The target is the killer suppression protein HigA from Bacillota, possibly a single domain of it: MVVVGYGNNRTKKLCSDYKQARKLLGDLAAEKLFAALNFIENASTLNDVACFPAYHLHQLLGTQKDHFALDLGRKLGYRMTIKPDPPLSREDNNLDFNSKCSKVKCIIVVEVSNHYE

The starting binder is an antibody Fv: VH: QVQLQQSGPEVVKPGASVKMSCKASGYTFTRHGMHWVRQKPGQGLDWIGYIYSRLDKIDYDEKFKGKATLTSDTSTSTAYMELSSLRSEDTAVYYCARAIEYDGDDLRFDYWGQGTLVTVSS VL: DIVMTQSPDSLAVSLGERVTMNCKSSQSLYVDYYKKNVLAWYQQKPGQSPKLLIYWASTRFSGVPDRFSGSGSGTDFTLTISSVQAEDVAVYYCQQFYDRHTFGGGTKLEIK

Predicted structure:
Amino acid sequence: MVVVGYGNNRTKKLCSDYKQARKLLGDLAAEKLFAALNFIENASTLNDVACFPAYHLHQLLGTQKDHFALDLGRKLGYRMTIKPDPPLSREDNNLDFNSKCSKVKCIIVVEVSNHYE
Amino acid sequence: QVQLQQSGPEVVKPGASVKMSCKASGYTFTRHGMHWVRQKPGQGLDWIGYIYSRLDKIDYDEKFKGKATLTSDTSTSTAYMELSSLRSEDTAVYYCARAIEYDGDDLRFDYWGQGTLVTVSS
Amino acid sequence: DIVMTQSPDSLAVSLGERVTMNCKSSQSLYVDYYKKNVLAWYQQKPGQSPKLLIYWASTRFSGVPDRFSGSGSGTDFTLTISSVQAEDVAVYYCQQFYDRHTFGGGTKLEIK
């Protein structure tokens, strides 16, 4: 099972308080957020998330290369940004995508945002 | 039109600090990251770091940690860089550059400031 | 760290000549998720700041003349100017933004 932590109190509150998530994100986005969190918490490794096509899990670029993002519903525009804890080593980061995701059993939620806003 | 207007040249002595500015106009300042790049005389480009003010994200290249400090003022759409403990090898032009996105899907630098020349001399 | 190596360091050509310059990265810049190479080219004319020319290895930025083109994949990239004009006198830099940001050392273009 993947352990889920939170990078700040705002993100923790958003991901822990369904009523607050509905207020801030709207009903559908909050539903998708909590479904994704439940899926991740029941995954054996992050690779289970990588293998679920609807999430479009991918590694970010540039200054956020140590972060991953997944989609929270097709046309909603929200996404969850996460990072492995501990960070992937340089050697593990050179593995193919599914192999590196299989190394990840603990993640930190960095933010939930409307990426296209 | 997008413009990045940087503060004027600085001439300082070794050991001093300088704080330079990059004033943005023509776009929503808080929706883009601001990056800083150093160019020593006759040399190439070195990425220094970035600031994204909407989420208070700041990061630096390792060799500039402790040397550069990035801040911003969203009410004036202005980014700042302070360089401390200046030495002669810090003599360079310092550019600000806008990234087209704040996060990791597309980080090309589409607009650049005119540069701030910092000269460190005895 | 991804090292970007440009060649040649400088070149001089006649007006109207075709010019190529190379950029090599220490590791692949192709990302399957994006179906693209995470590389940009910048032009810096004497006394000016850099300007974006090419991104995603081969896409011209808005307002860039058709004579500029980018190509390559993986670790080897090329900037081509099909018919050099006097205003193309500059230093050209490649940049990766796959993992942090690093620039090549530049290629200086001069007119004979």

The site centres on the target loop from His58 to His67, with Arg79 and Glu111 on nearby strands and Tyr116 and Glu117 at the C-terminus. Binder residues carry H: or L: for the heavy or light chain and are numbered sequentially along each; target residues have no prefix. Initially, CDR-L1 and CDR-H3 flank Leu61, the CDR-L3 backbone hydrogen-bonds to Gly62, and H:Trp47 and H:Tyr50 rest against Thr63. All structures and outcomes here are a model's predictions, unverified by experiment. Each trial edits the incumbent, the best design so far.

Trial 1 is H:Asp105Ser in CDR-H3, where the aspartate hydrogen-bonds to His58 and forms a salt bridge with Arg79. Given this edit, the model expects improved binding, and the variant becomes the incumbent. Serine lies against Leu61 and hydrogen-bonds to its backbone, while H:Asp103 settles onto His58. With H:Asp103 already pairing with Arg79, a small hydroxyl may be more useful here than a second carboxylate.

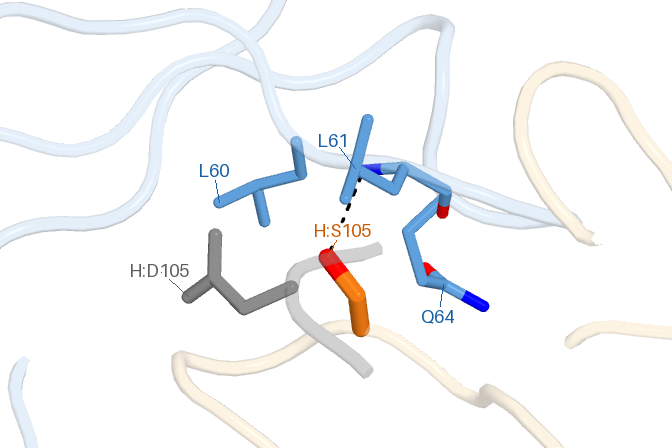
H:Asp105Ser near Leu60, Leu61 and Gln64, with the old binder laid onto the new pose, the old side chain gray, the new one orange and target residues blue. Throughout, dashed lines are the polar contacts of just the one model drawn; the discussion ignores those that don't recur across predictions.

Trial 2, H:Asp103Glu, lengthens the acid that engages His58 and Arg79. The variant's affinity is estimated to be close to that of the incumbent, which stays. Glutamate keeps a hydrogen bond to His58 but loses Arg79. A new bond from H:Tyr50 to Thr63 may offset the loss.

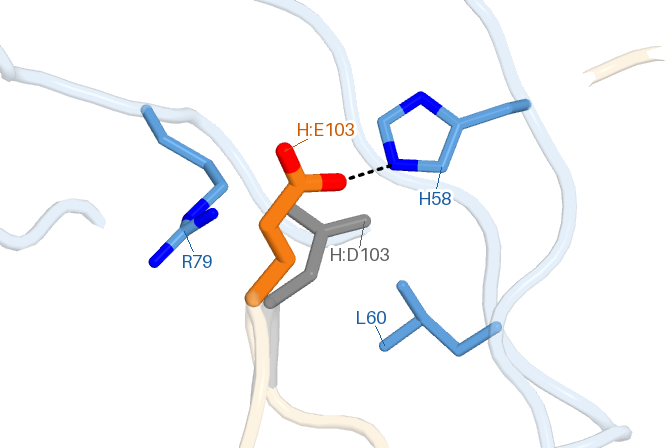
H:Asp103Glu beside His58, Leu60 and Arg79.

Trial 3 is H:Lys57Ser + H:Asp103Thr. The CDR-H2 lysine pairs with Asp66 and leans on His67, while the aspartate holds His58 and Arg79. Introduce both edits and the prediction is a decline in binding. Serine only grazes Gln64; threonine touches Gln64 and hydrogen-bonds to Arg79; H:Ser105 loses Leu61. Removing the salt bridges is a plausible cause, though the edits cannot be judged separately.

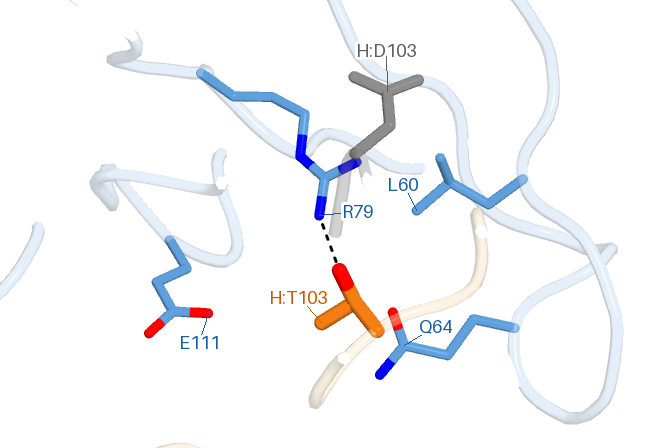
H:Asp103Thr with Leu60, Gln64, Arg79 and Glu111, the old binder laid onto the new pose.

Trial 4, H:Ser105Val, replaces the serine bonded to the Leu61 backbone. Given valine, the model expects diminished binding. The new side chain contacts Leu60, Leu61 and Gln64 but cannot make the hydrogen bond. Since serine outperforms both valine and aspartate, the position seems to suit a small, neutral hydrogen-bond donor.

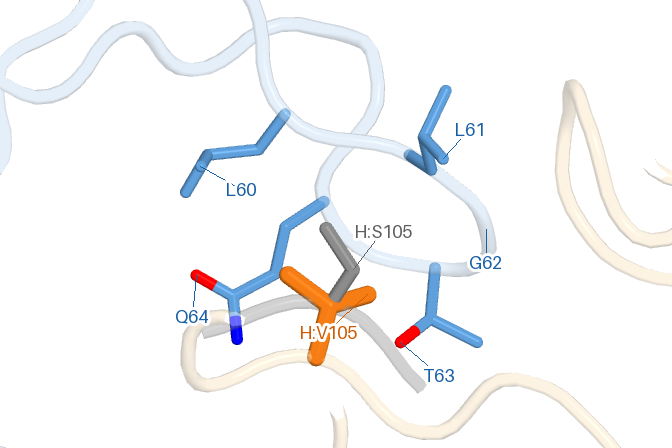
H:Ser105Val against the target loop from Leu60 to Gln64.

Trial 5 is H:Ser105Asp + L:Tyr33Arg. The serine holds Leu61, and the CDR-L1 tyrosine both rests on His58 and hydrogen-bonds to it. Affinity is estimated to be far lower than the incumbent's. The model cannot place this binder reliably, so there are no new contacts to read. Undoing the first trial probably costs something, and arginine may be a poor substitute for a ring beside His58.

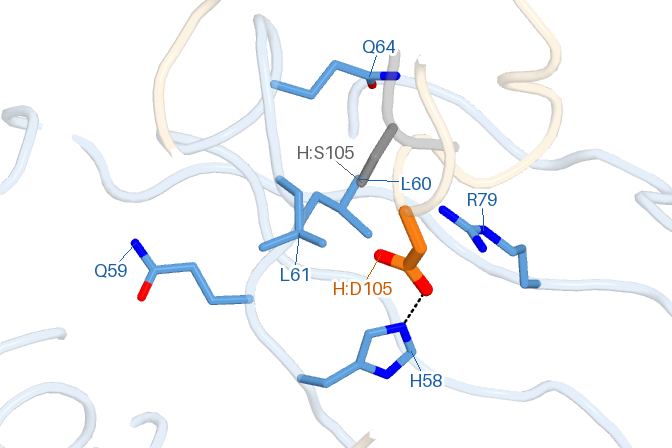
H:Ser105Asp with His58, Leu61, Gln64 and Arg79.

Trial 6, L:Tyr34Lys, alters the neighbouring tyrosine, which lies against Leu61. Introduce lysine and the result is a large decline in predicted binding. Lysine still reaches Leu61, so the contacts alone do not explain the drop. A flexible, charged chain presumably shelters a leucine less well than a broad aromatic ring does.

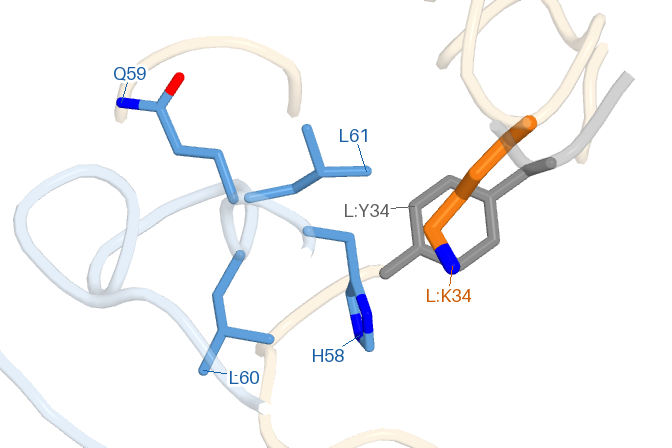
L:Tyr34Lys beside the target stretch from His58 to Leu61.

Trial 7 is H:Glu101Met, at a CDR-H3 position with no lasting target contact. Given methionine, the model expects improved binding, and the edit joins H:Asp105Ser in the incumbent. Methionine only brushes Tyr116 and Glu117, but H:Leu55 now meets Val110 and H:Asp106 meets Gly62. The benefit may be indirect, or may come from removing a negative charge near Glu117.

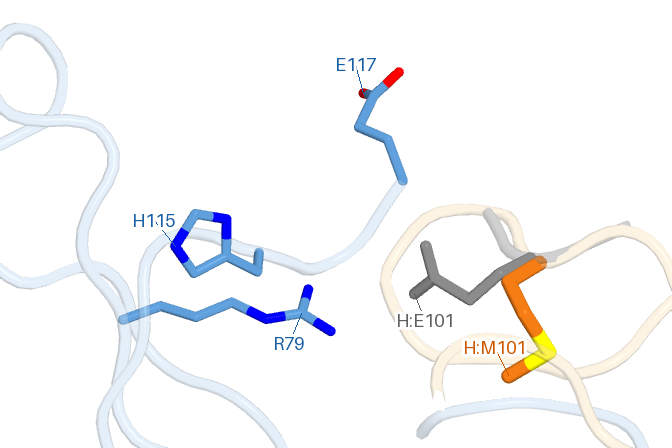
H:Glu101Met with Arg79, His115 and Glu117.

Trial 8, H:Tyr102Leu, changes the next residue, which also lacks a stable target contact. Affinity is estimated to be far lower than the incumbent's. Leucine finds no partner either, while H:Leu55 loses Val110 and H:Lys57 loses its links to Asp66 and the Thr63 backbone. The tyrosine may brace the binding loops, which would let it matter without holding the target itself.

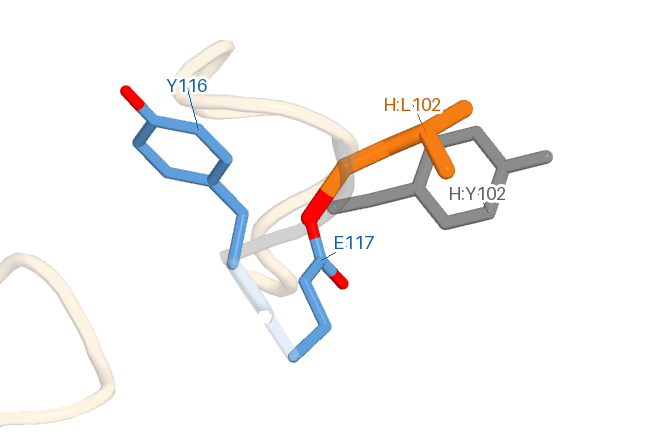
H:Tyr102Leu with Tyr116 and Glu117.

Trial 9 is H:Asp106Thr. This CDR-H3 aspartate sits against Gly62 and Thr63, hydrogen-bonding to the Thr63 side chain and the backbones of Thr63 and Gln64. Introduce threonine and modelled binding declines. It still bonds to Thr63 and Gln64, but the close packing goes, and H:Lys57 slips from Gln64 and His67. A carboxylate probably fits this run of backbone better than a branched alcohol does.

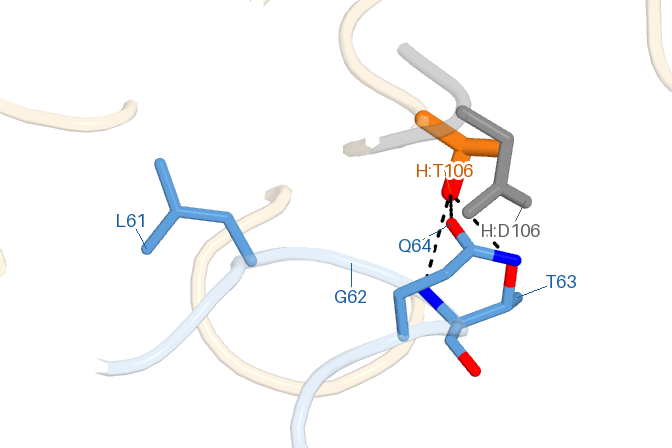
H:Asp106Thr alongside Leu61, Gly62, Thr63 and Gln64.

Trial 10 is H:Gly104Ser + H:Leu107Asp, both in CDR-H3. The glycine skims Leu60, Gln64 and Arg79, and the leucine presses on Leu61. Given this pair, the model expects greatly diminished binding and finds no dependable bound arrangement. A charge beside Leu61 could be costly to bury, and serine could crowd or strain the loop; either might be responsible.

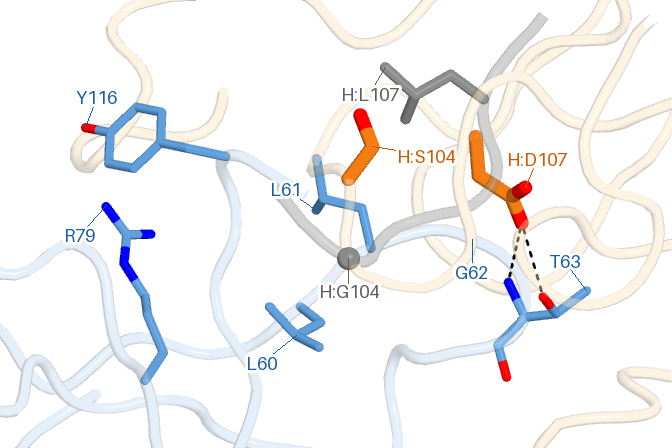
H:Gly104Ser + H:Leu107Asp with Leu60 to Thr63, Arg79 and Tyr116.

Trial 11, H:Ile58Thr, changes a CDR-H2 residue with no persistent target contact. Affinity is estimated to be close to the incumbent's, and the edit is not kept. Threonine also stays clear of the target. H:Arg31 gains contact with Glu117 while H:Leu55 leaves Val110 and Glu111, shifts that appear to be minor or to cancel.

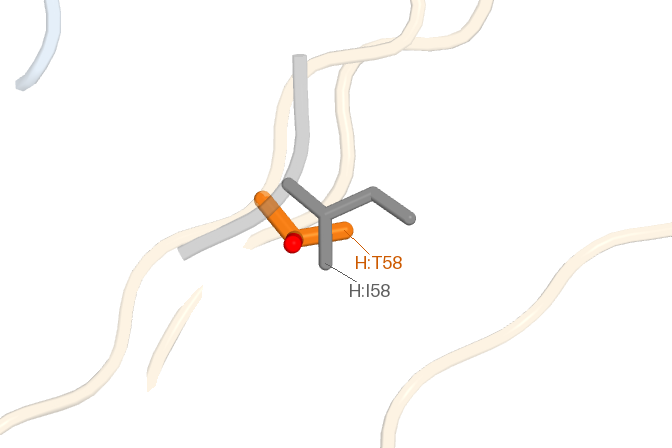
H:Ile58Thr, with no target residue near enough to draw.

Trial 12 is H:Arg54Leu + L:Tyr34Lys. The CDR-H2 arginine forms a salt bridge with Glu111, and the tyrosine covers Leu61. Introduce both and predicted binding falls steeply. Leucine scarcely reaches Glu111, lysine has no regular partner, and H:Leu107 and L:Val31 also lose Leu61. L:Tyr34Lys is very damaging alone in trial 6, so the cost of removing the salt bridge remains uncertain.

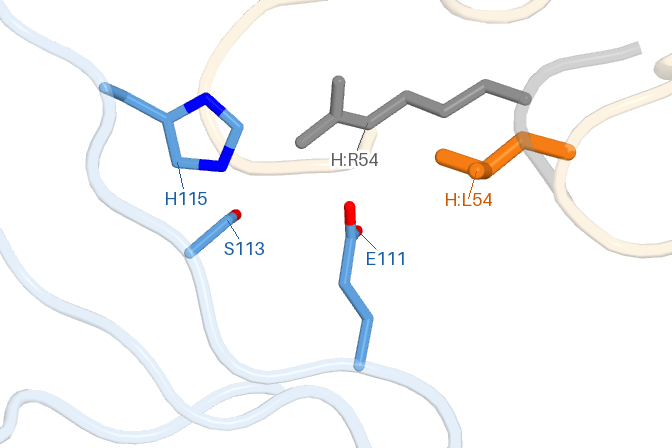
H:Arg54Leu near Glu111, Ser113 and His115.

Trial 13 is H:Arg54Met + L:Tyr98Arg. Besides the partner of Glu111, it replaces a CDR-L3 tyrosine that touches Leu61 and Lys65 and bonds to Gly62, backbone to backbone. Given these edits, the model expects much weaker binding. Methionine makes no lasting contact, and H:Lys57 loses Asp66. The new arginine keeps the Gly62 bond but lies near the target's Lys100. Charge repulsion and lost salt bridges may both contribute.

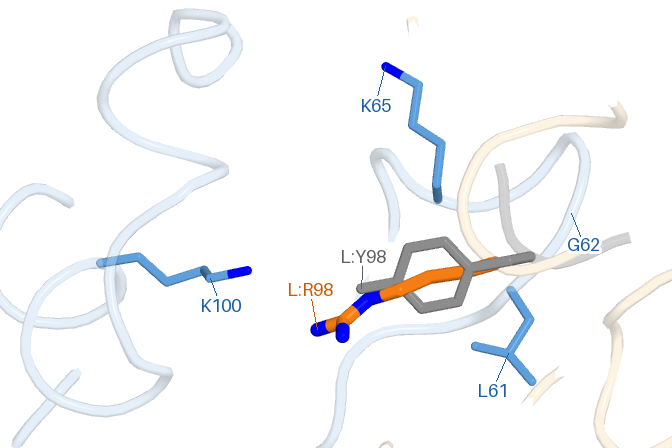
L:Tyr98Arg with the target's Leu61, Gly62, Lys65 and Lys100.

Trial 14 is H:Gly33Ile + L:Tyr98Asn. The CDR-H1 glycine has no regular target contact, while the tyrosine meets Leu61, Gly62 and Lys65. Affinity is estimated to be higher than the incumbent's, and both edits are carried forward. Isoleucine rests on Gln64, asparagine keeps the Gly62 bond and adds one to Lys65, and H:Lys57 gains a bond to His67. Filling space beside Gln64 and giving Lys65 a neutral polar partner could each help, but neither is tested alone.

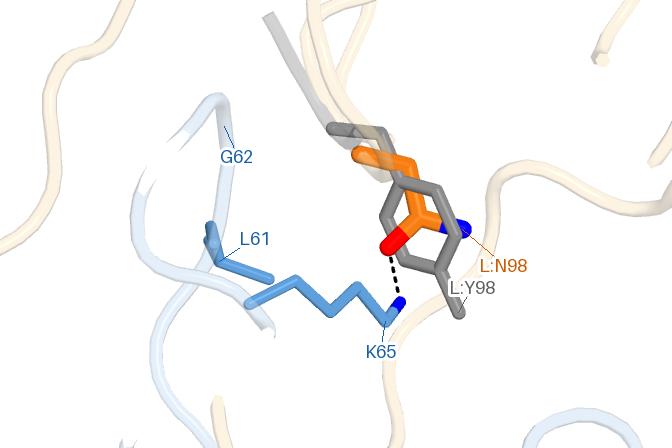
L:Tyr98Asn beside Leu61, Gly62 and Lys65.

Trial 15 is H:Tyr50Gly + H:Asp103Ala. The framework tyrosine supports Thr63, and the aspartate engages His58 and Arg79. Introduce these small residues and the prediction is a large decline in binding. The modelled complex is too uncertain to interpret, but glycine probably leaves a cavity, and alanine cannot form a salt bridge.

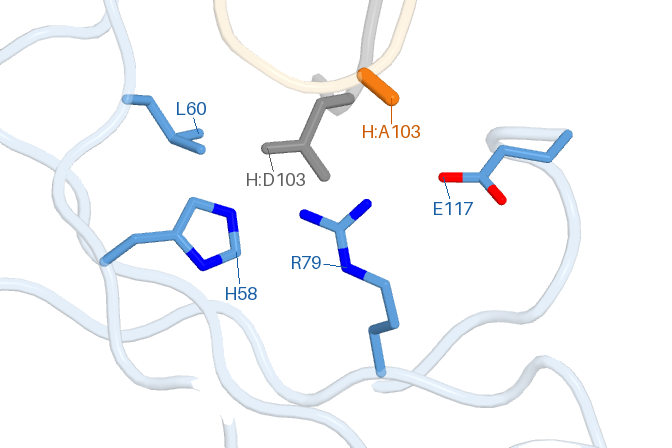
H:Asp103Ala with His58, Leu60, Arg79 and Glu117, the variant laid onto the earlier design's pose.

Trial 16, H:Arg31Trp, replaces a CDR-H1 arginine that only just reaches Tyr116. Given tryptophan, the model expects essentially unaltered binding, so the incumbent stays. The ring lies against His115, but this contact is probably too peripheral to add much.

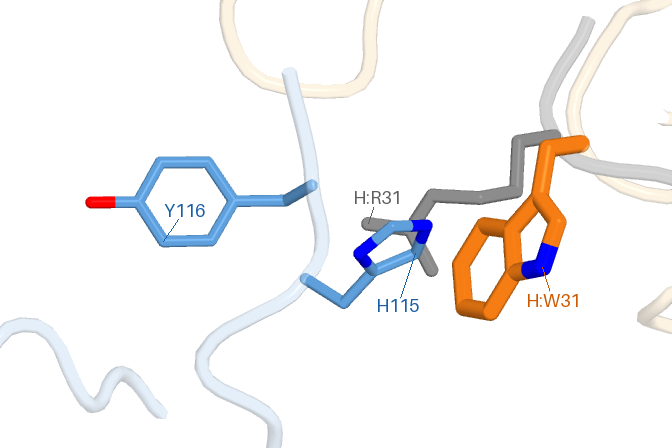
H:Arg31Trp near His115 and Tyr116.

Trial 17, H:Tyr50Ile, changes only the tyrosine that supports Thr63. Affinity is estimated to be far lower than the incumbent's. Isoleucine still touches Thr63, and H:Arg31 gains a salt bridge with Glu117, but H:Lys57 loses its hold on Gln64 and its hydrogen bond to His67. The ring may help organize its neighbours in a way that a smaller, branched hydrophobe cannot.

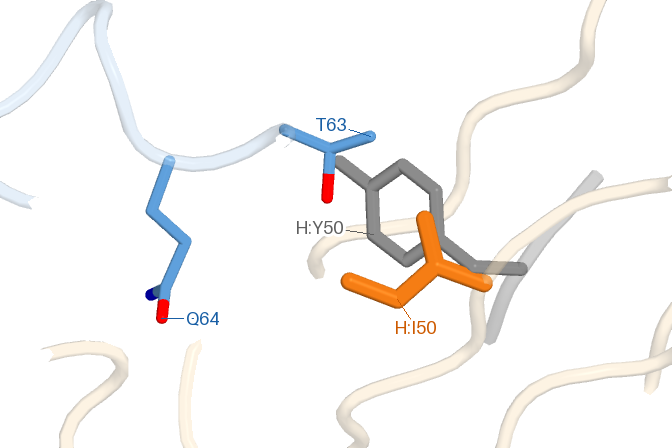
H:Tyr50Ile beside Thr63 and Gln64.

The best design overall comes from trial 14 and carries H:Gly33Ile + H:Glu101Met + H:Asp105Ser + L:Tyr98Asn. Its interface is modelled with confidence, and it is predicted to bind far better than the starting design.

Its sequence is: VH: QVQLQQSGPEVVKPGASVKMSCKASGYTFTRHIMHWVRQKPGQGLDWIGYIYSRLDKIDYDEKFKGKATLTSDTSTSTAYMELSSLRSEDTAVYYCARAIMYDGSDLRFDYWGQGTLVTVSS VL: DIVMTQSPDSLAVSLGERVTMNCKSSQSLYVDYYKKNVLAWYQQKPGQSPKLLIYWASTRFSGVPDRFSGSGSGTDFTLTISSVQAEDVAVYYCQQFNDRHTFGGGTKLEIK

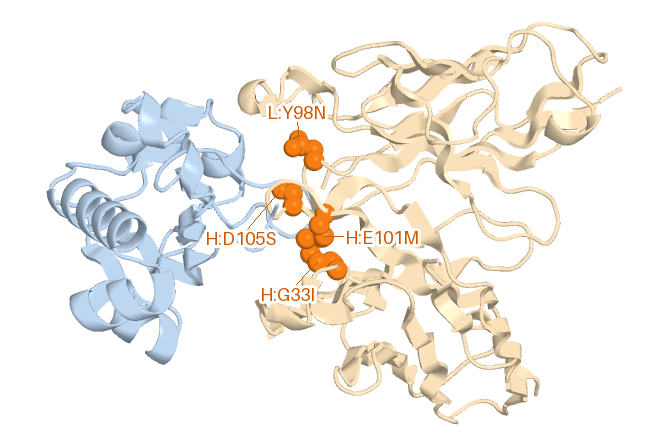
The whole final complex, with the target pale blue, the binder pale orange and side chains that differ from the start as orange spheres.

The predictions favor a binder that grips the His58 to His67 loop through both shape and hydrogen bonds. Leu61 wants a nonpolar enclosure, supplied by L:Tyr34, L:Val31, L:Val38 and H:Leu107, while His58 and Thr63 meet the rings of L:Tyr33, H:Trp47 and H:Tyr50. The loop's backbone suits short polar partners, serine at H:105 and aspartate at H:106, along with the CDR-L3 backbone at Gly62.

Around this core, the favored design matches charges: H:Asp103 with Arg79, H:Lys57 with Asp66, and H:Arg54 with Glu111, although glutamate at H:103 is tolerated without that bridge. Methionine is preferred to glutamate at H:101, and isoleucine at H:33 is favored together with asparagine at L:98. H:31 and H:58 accept the edits tried, without benefit.

The predictions argue against placing charge beside Leu61, putting branched side chains at H:105 or H:106, and, less certainly, bringing a positive residue near the target's Lys100. They also favor keeping the rings of H:Tyr50 and H:Tyr102, whose value appears to extend beyond direct contact with the target.